# Mutating a nanobody against a SocA-like Panacea domain protein

The target, an antitoxin SocA-like Panacea domain-containing protein from Kocuria sp. SM24M-10: MATAHDVAAYILAGNGPMTAMKLQKLCYYSQAFSLAWFNEPVFNNRIEAWTNGPVVRDLWLSHKGQFNVSEISEGKPEALSNRERGIIDAVLEAMGGLTGKQLSDRTHSEGPWAKNYDGDDAFPNGEITHEELAHYYRQVANA

The starting nanobody: EVQLVESGGGLVQAGGSLRLSCVASGITLRRGFMAWYRQPPGNERDWVATIFGGLTNYADSVKGRFTVSRDNAKNTLYLQMNSLEPEDTATYYCWDFINSIWGQGTLVTVSS

This is the structural model for those sequences.
Amino acid sequence: MATAHDVAAYILAGNGPMTAMKLQKLCYYSQAFSLAWFNEPVFNNRIEAWTNGPVVRDLWLSHKGQFNVSEISEGKPEALSNRERGIIDAVLEAMGGLTGKQLSDRTHSEGPWAKNYDGDDAFPNGEITHEELAHYYRQVANA
Amino acid sequence: EVQLVESGGGLVQAGGSLRLSCVASGITLRRGFMAWYRQPPGNERDWVATIFGGLTNYADSVKGRFTVSRDNAKNTLYLQMNSLEPEDTATYYCWDFINSIWGQGTLVTVSS
């Protein structure tokens, strides 16, 4: 099983540095559309509903305090299968031109975040589950 | 302004083929998440096919008969429809996920 760090490293290797917010949302949508399209997660890392949208908490620990991220040294892009790379590439092609802010704003209008966001004082922050992602994004993608 | 315009519909005999086109303006299709839907007369709009990057997927009723593709140089999404059946009679729409827009539709009538 690949990790969110592997996905992040793959995105950065192919697209160069970007904001932490953008990187997080591209990882989120990669997981969401893998579940919608193949009913298979790319990673098992927990996704939480934060103020600025979904966050992969384990990935955040690797970049917290950084506005721009150029590498995620824990990540190994070679751990990704051809299917997983295919999903990530599709996400980058469709959404990679959007800013982190635009991606964040998009997630605020979508059920998985909206259902699970309990405010910044929540602990633990609400989890966005594989089932919720698959269900919501399959309806949007009709995959 | 973002627009999608379908064309290529018409009357065709059962067993025949048609290719539908959806031309996009104001967006670049190589960054697109696009789909084809159809609305049979008097019925709801049904999903037909999706293209998402290099991935394609199809409704069971059209698998093996229909192929979705795109030509990025022409900014055009295609639906190649083979082995058409009367049940394929519908208005066909293209849809863009990112911008949440529909085309105007193109009518396909399959006679028995």

The site was largely helical and hydrophobic. The nanobody's CDR2 lay against target F33, W37, F38, I87, A90, V91 and A94, while CDR3 reached target F33, M95, R106 and V140. CDR1 met target F33 and E93, and the binder's framework residue R70 formed a salt bridge with that glutamate. Numbering is sequential along each chain and follows no antibody scheme.

All structures and binding outcomes here were predicted by computation, and none was measured in an assay. Each variant was made by mutating the running best, initially the starting nanobody, and was compared with it.

Variant 1. F33I replaced a CDR1 phenylalanine that rested against the target's own F33. The predicted effect was neutral, and the starting design remained the running best. The isoleucine kept that contact and added target A94, suggesting that a branched hydrophobic side chain could serve about as well as a ring here.

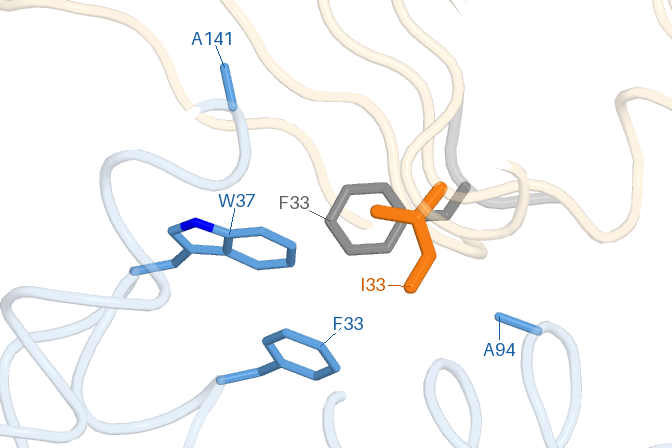
F33I, with the old side chain in gray, the new one in orange, and target F33, W37, A94 and A141 in blue. These views use one predicted model apiece and draw its polar contacts as dashes; some don't hold up in repeat predictions, and the text doesn't count them.

Variant 2. F97D put an aspartate in CDR3, where the phenylalanine had packed against target F33, R106 and V140 and made a backbone hydrogen bond to R106. The predicted effect was strongly negative. The binder could no longer be placed reliably, probably because a short carboxylate could not cover the same nonpolar surface and would be costly to strip of water.

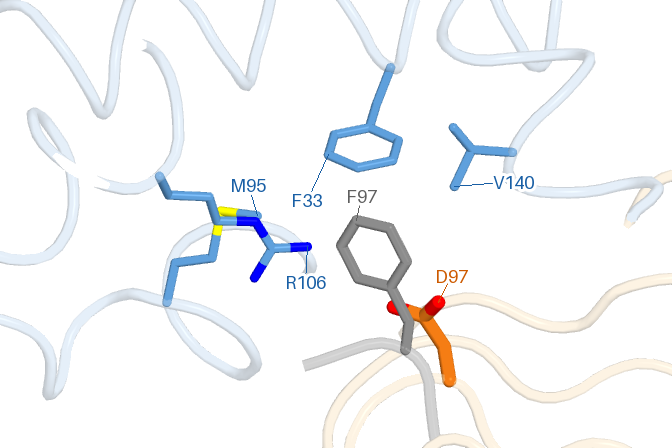
F97D beside target F33, M95, R106 and V140.

Variant 3. R31K, F52M, G53I and I98D altered all three CDRs. Binder R31 had leaned on target E93, F52 had sat among target F33, W37, A90, V91 and A94, and G53 had grazed target A90 and E93. Binder I98 had contacted target M95 and hydrogen-bonded through its backbone to R106. Together the mutations had a strongly negative predicted effect, leaving no trustworthy pose. Losing the ring at 52, crowding 53 or burying a charge at 98 could each have contributed.

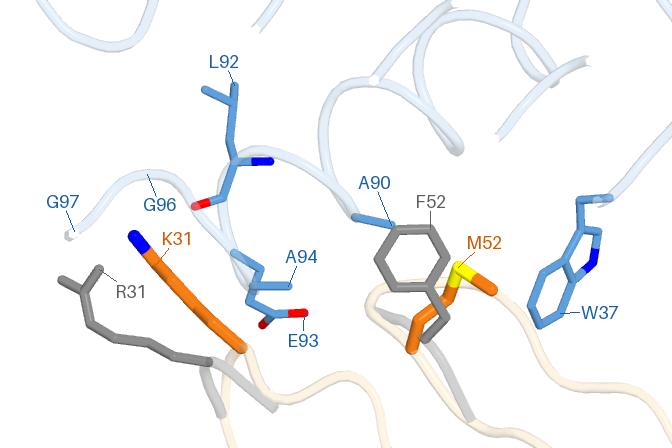
F52M and R31K, laid onto the earlier design's pose, near target W37, A90, E93 and A94.

Variant 4. G32S added a small side chain to a CDR1 glycine that only brushed target A94. The predicted effect was negative, and the binding geometry became uncertain. So slight a contact did not explain the loss, although replacing glycine may have restricted the loop's backbone in this sequence.

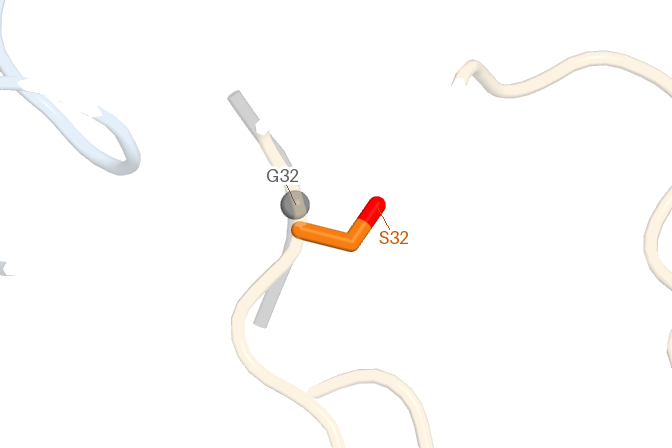
G32S, with no target residue close enough to be drawn.

Variant 5. N57K changed a CDR2 asparagine lying against target W37, and I98F enlarged the CDR3 residue that met target M95 and R106. For this pair the predicted effect was negative, so the starting design still stood. No dependable pose emerged to show whether the longer lysine or the bulkier phenylalanine had been hard to accommodate.

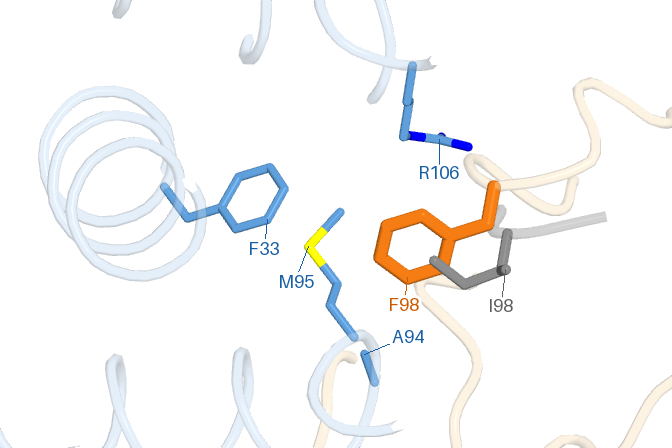
I98F with target F33, A94, M95 and R106.

Variant 6. G32S, F33I, F97W and I98F changed neighbouring pairs in CDR1 and CDR3. The old CDR1 pair had skimmed target A94 and packed against target F33, while the CDR3 pair had covered target F33, M95, R106 and V140. The predicted effect was strongly positive, and all four mutations entered the running best. Binder S32 and I33 kept their predecessors' contacts. W97 lay against target F33, Y137 and V140, giving up R106, while F98 packed against target A94, M95 and R106 and retained its backbone hydrogen bond. Binder R30 took over from R31 at target E93, and L55 lost target F38. The larger rings may have filled the surface better alongside a smaller residue at binder position 33. No single mutation could be credited, and context evidently mattered, since G32S had hurt on its own.

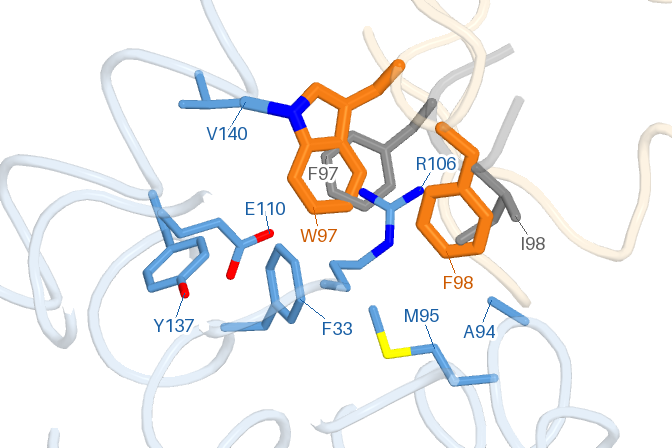
F97W and I98F among target F33, M95, R106, Y137 and V140.

Variant 7. L55A trimmed a CDR2 leucine that rested on target W37 and I87. This single mutation had a strongly negative predicted effect, and the binder had no well-defined placement. Alanine was presumably too short to reach across those hydrophobic side chains and shield them from water.

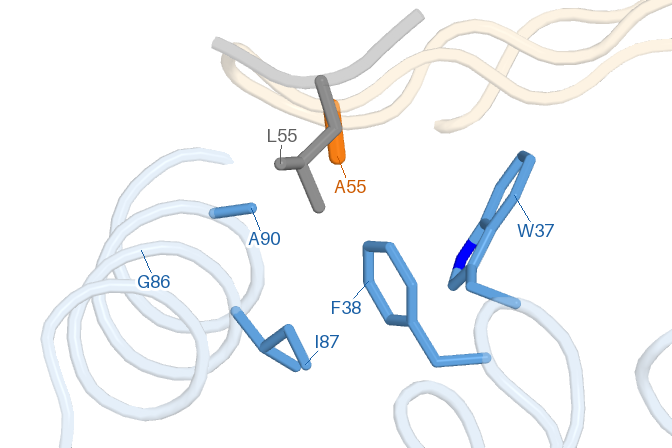
L55A near target W37, F38, I87 and A90.

Variant 8. R31H replaced an arginine that now only skirted target E93, A94 and G97, and N57K replaced the asparagine against target W37. The predicted effect was positive, and both were carried forward. H31 stayed in light contact with target E93 and A94, while K57 kept the packing on target W37 and added a hydrogen bond to its backbone. Lysine can lay its methylenes along a ring while its amine reaches a carbonyl. That plausibly helped, but it could not be separated from R31H, and N57K had also been part of the unfavorable pair in variant 5.

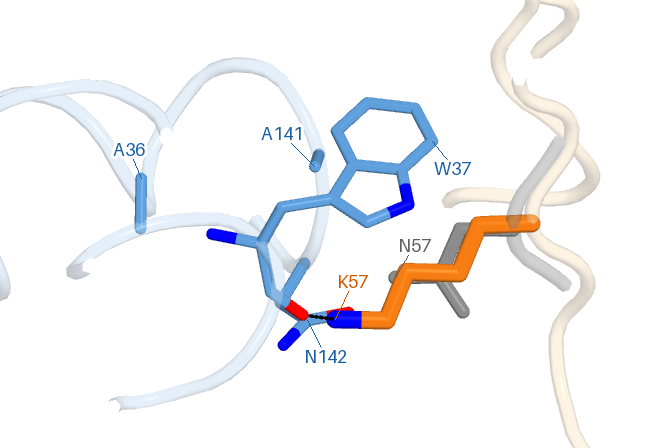
N57K beside target A36, W37, A141 and N142.

Variant 9. W97F and F98L shrank both CDR3 residues, the first of which had touched target F33, Y137 and V140, and the second target A94, M95 and R106. The predicted effect was negative. F97 met target Q139 and V140 but lost F33 and Y137, and L98 lost target M95 while keeping the bond to R106. Reduced hydrophobic coverage apparently outweighed a new hydrogen bond from binder H31 to the target E93 backbone and new packing of binder F52 against target I87.

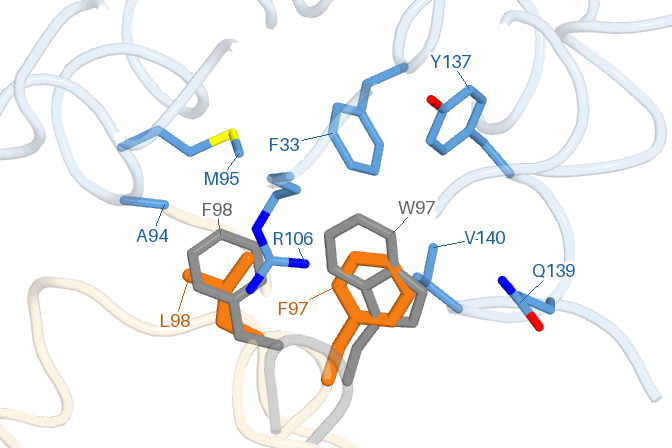
W97F and F98L with target F33, M95, R106, Y137, Q139 and V140.

Variant 10. R30S shortened the CDR1 arginine that lay against target E93. Its predicted effect was positive, making this the running best. Serine still packed against the same glutamate, so the contacts offered no clear explanation. With binder R70 available to pair with that charge, another long, flexible arginine may have cost more to hold in place than it returned.

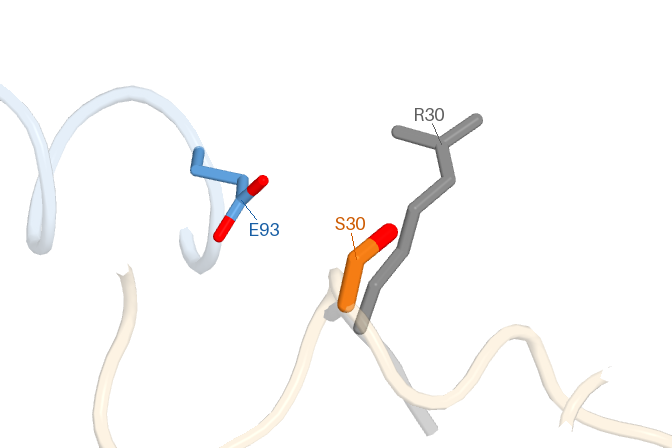
R30S next to target E93.

Variant 11. G53N and L55I were both in CDR2, where the glycine just reached target A90 and E93 and the leucine now contacted target W37, F38 and I87. The predicted effect was strongly negative, with no reliable model of the complex. Asparagine may have crowded the target helix, or isoleucine, which branches nearer the backbone, may have fitted the leucine's space poorly.

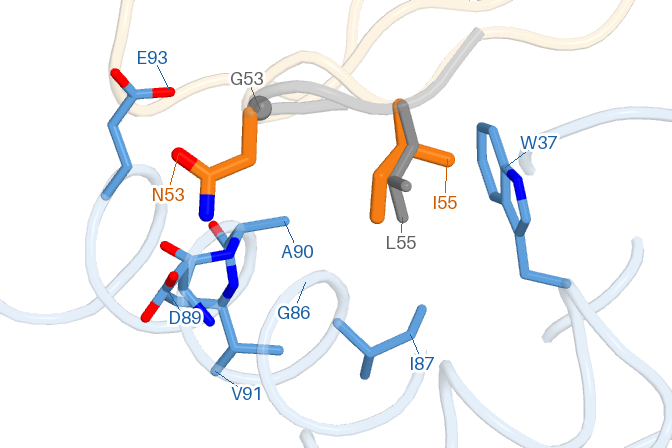
L55I and G53N, laid onto the earlier design's pose, near target W37, I87, A90 and E93.

Variant 12. S32Y, T50S, L55R and T56I came together. Binder S32 and T56 had lightly touched target A94 and W37, respectively, and L55 had covered target W37, F38 and I87. Binder T50 had packed against target W37 and hydrogen-bonded to the V140 backbone. The combined predicted effect was strongly negative, and the binder shifted on the target. Y32 made a backbone-to-backbone hydrogen bond with target A94, but S50 only grazed target A141 and N142, R55 scarcely reached target A90, and I56 had no lasting contact. Binder S30 and I33 also lost their packing. Gains elsewhere, including binder W97 against target Y29, seemingly could not offset losses such as those around target W37.

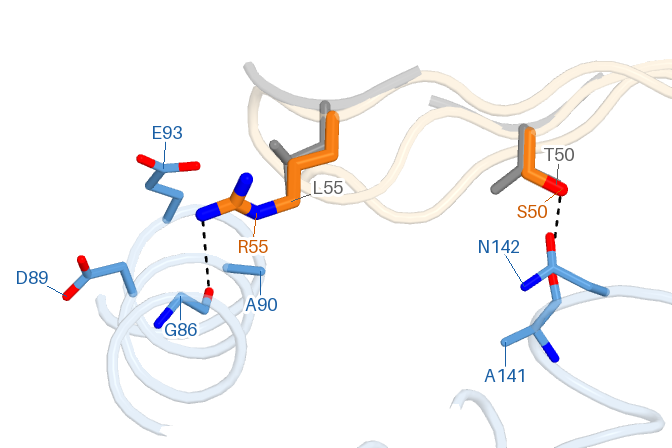
L55R and T50S, with the old binder laid onto the new pose, near target A90, E93, A141 and N142.

Variant 13. T28S, H31R, F52I and S100N were combined. Binder T28 and S100 had no persistent contacts, H31 had brushed target E93 and A94, and F52 had nestled among target F33, W37, A90 and V91. The predicted effect was strongly negative. I52 lost target V91, R31 packed against target A94, and S28 and N100 remained unengaged. Binder Y37 gained hydrogen bonds to the backbone of target A141 and N142, but binder I33 and T50 lost their interactions with target V140, and W47 its packing on target A141. The missing ring at 52 was a likely contributor, though it was not tested alone.

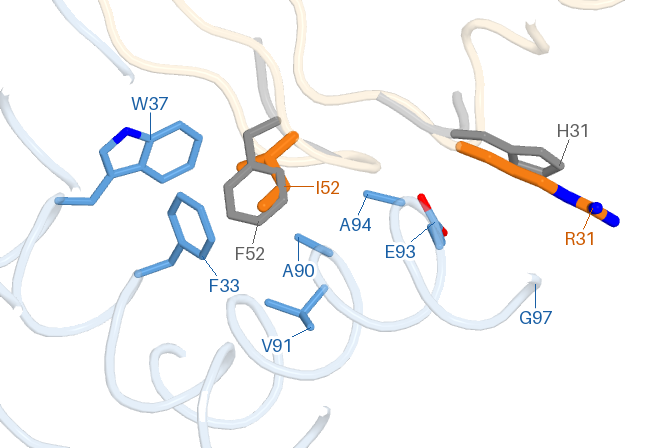
F52I and H31R with target F33, W37, A90, V91, E93 and A94.

Variant 14. S30R, F52I, W97Y and F98L changed the serine on target E93, the CDR2 ring among target F33, W37, A90 and V91, and the CDR3 rings on target F33, V140, M95 and R106. Here the predicted effect was negative. R30 formed a salt bridge with target E93, and I52 kept the old contacts and added target A94. Y97 hydrogen-bonded to target E110 and, through its backbone, to R106, but lost target F33. L98 gave up target M95, which binder I33 picked up, and L55 lost target F38. The added polar bonds, which must compete with water, perhaps did not repay the reduced aromatic surface.

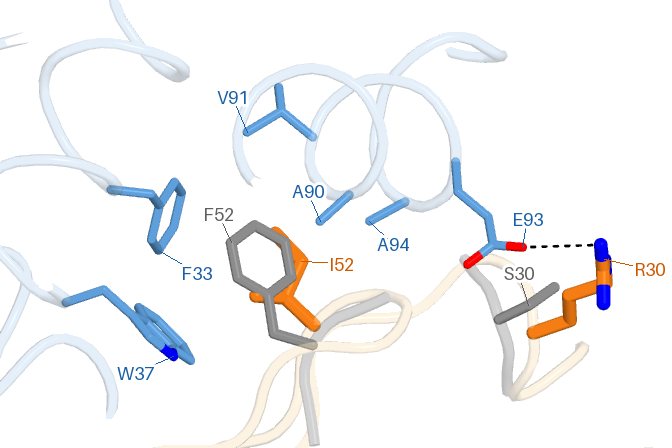
F52I and S30R beside target F33, W37, V91 and E93.

Variant 15. H31K replaced the histidine bordering target E93 and A94, and F52Y added a hydroxyl to the ring held by target F33, W37, A90 and V91. A strongly negative predicted effect followed, without a credible pose. Since position 31 had accommodated both arginine and histidine, the likelier cause was a hydroxyl lacking room or a partner in the hydrophobic pocket.

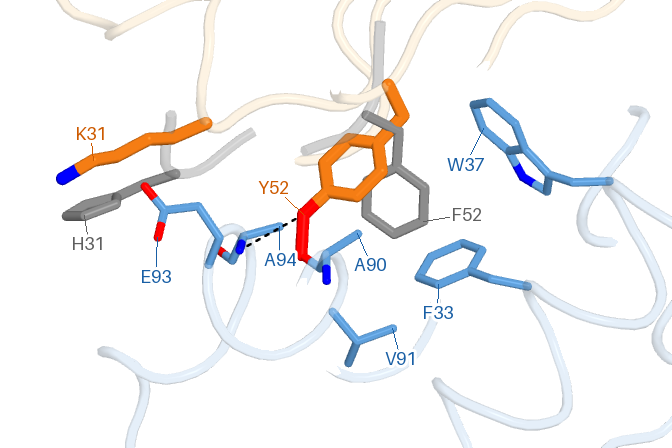
F52Y and H31K among target F33, W37, A90, V91, E93 and A94.

Variant 16. F52P removed that same CDR2 ring, and W97L removed the indole lying on target F33 and V140. The predicted effect was strongly negative, and the binder's position was unresolved. Both mutations probably reduced packing around target F33, and proline may also have distorted CDR2.

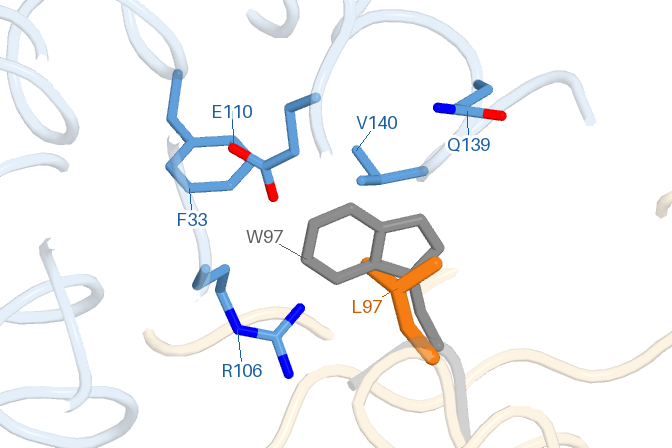
W97L, laid onto the earlier design's pose, near target F33, R106 and V140.

The best design overall was variant 10, carrying R30S, R31H, G32S, F33I, N57K, F97W and I98F. Its predicted binding was far better than that of the starting nanobody, and its interface was modelled with confidence.

Its sequence: EVQLVESGGGLVQAGGSLRLSCVASGITLSHSIMAWYRQPPGNERDWVATIFGGLTKYADSVKGRFTVSRDNAKNTLYLQMNSLEPEDTATYYCWDWFNSIWGQGTLVTVSS

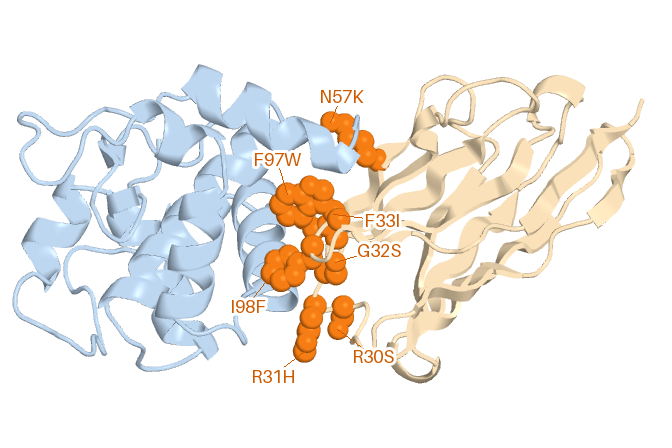
The final complex, with the target in pale blue, the binder in pale orange and the side chains that differ from the start as orange spheres.

Against this target, the predictions favored broad, closely fitting hydrophobic coverage. In CDR2, that meant phenylalanine at 52 among target F33, W37, A90 and V91, and leucine at 55 across target W37, F38 and I87. In CDR3, it meant tryptophan at 97 on target F33 and V140, and phenylalanine at 98 on target M95 and R106, in the company of binder S32 and I33. Single mutations supported the importance of 55 and 97. Every variant that replaced F52 also fared worse, though each carried other changes.

Around that core, the favored design had a small serine at 30, K57 and T50 hydrogen-bonding to the backbone of target W37 and V140, respectively, and R70 paired with target E93. Binder Y37, W47 and W95 held the target's C-terminal residues, A141 to A143. The predictions argued against shrinking or charging the hydrophobic residues at 52, 55, 97 and 98, or trading their packing for extra polar bonds. More tentatively, they disfavored a hydroxyl on the ring at 52 and a bulky replacement for glycine at 53.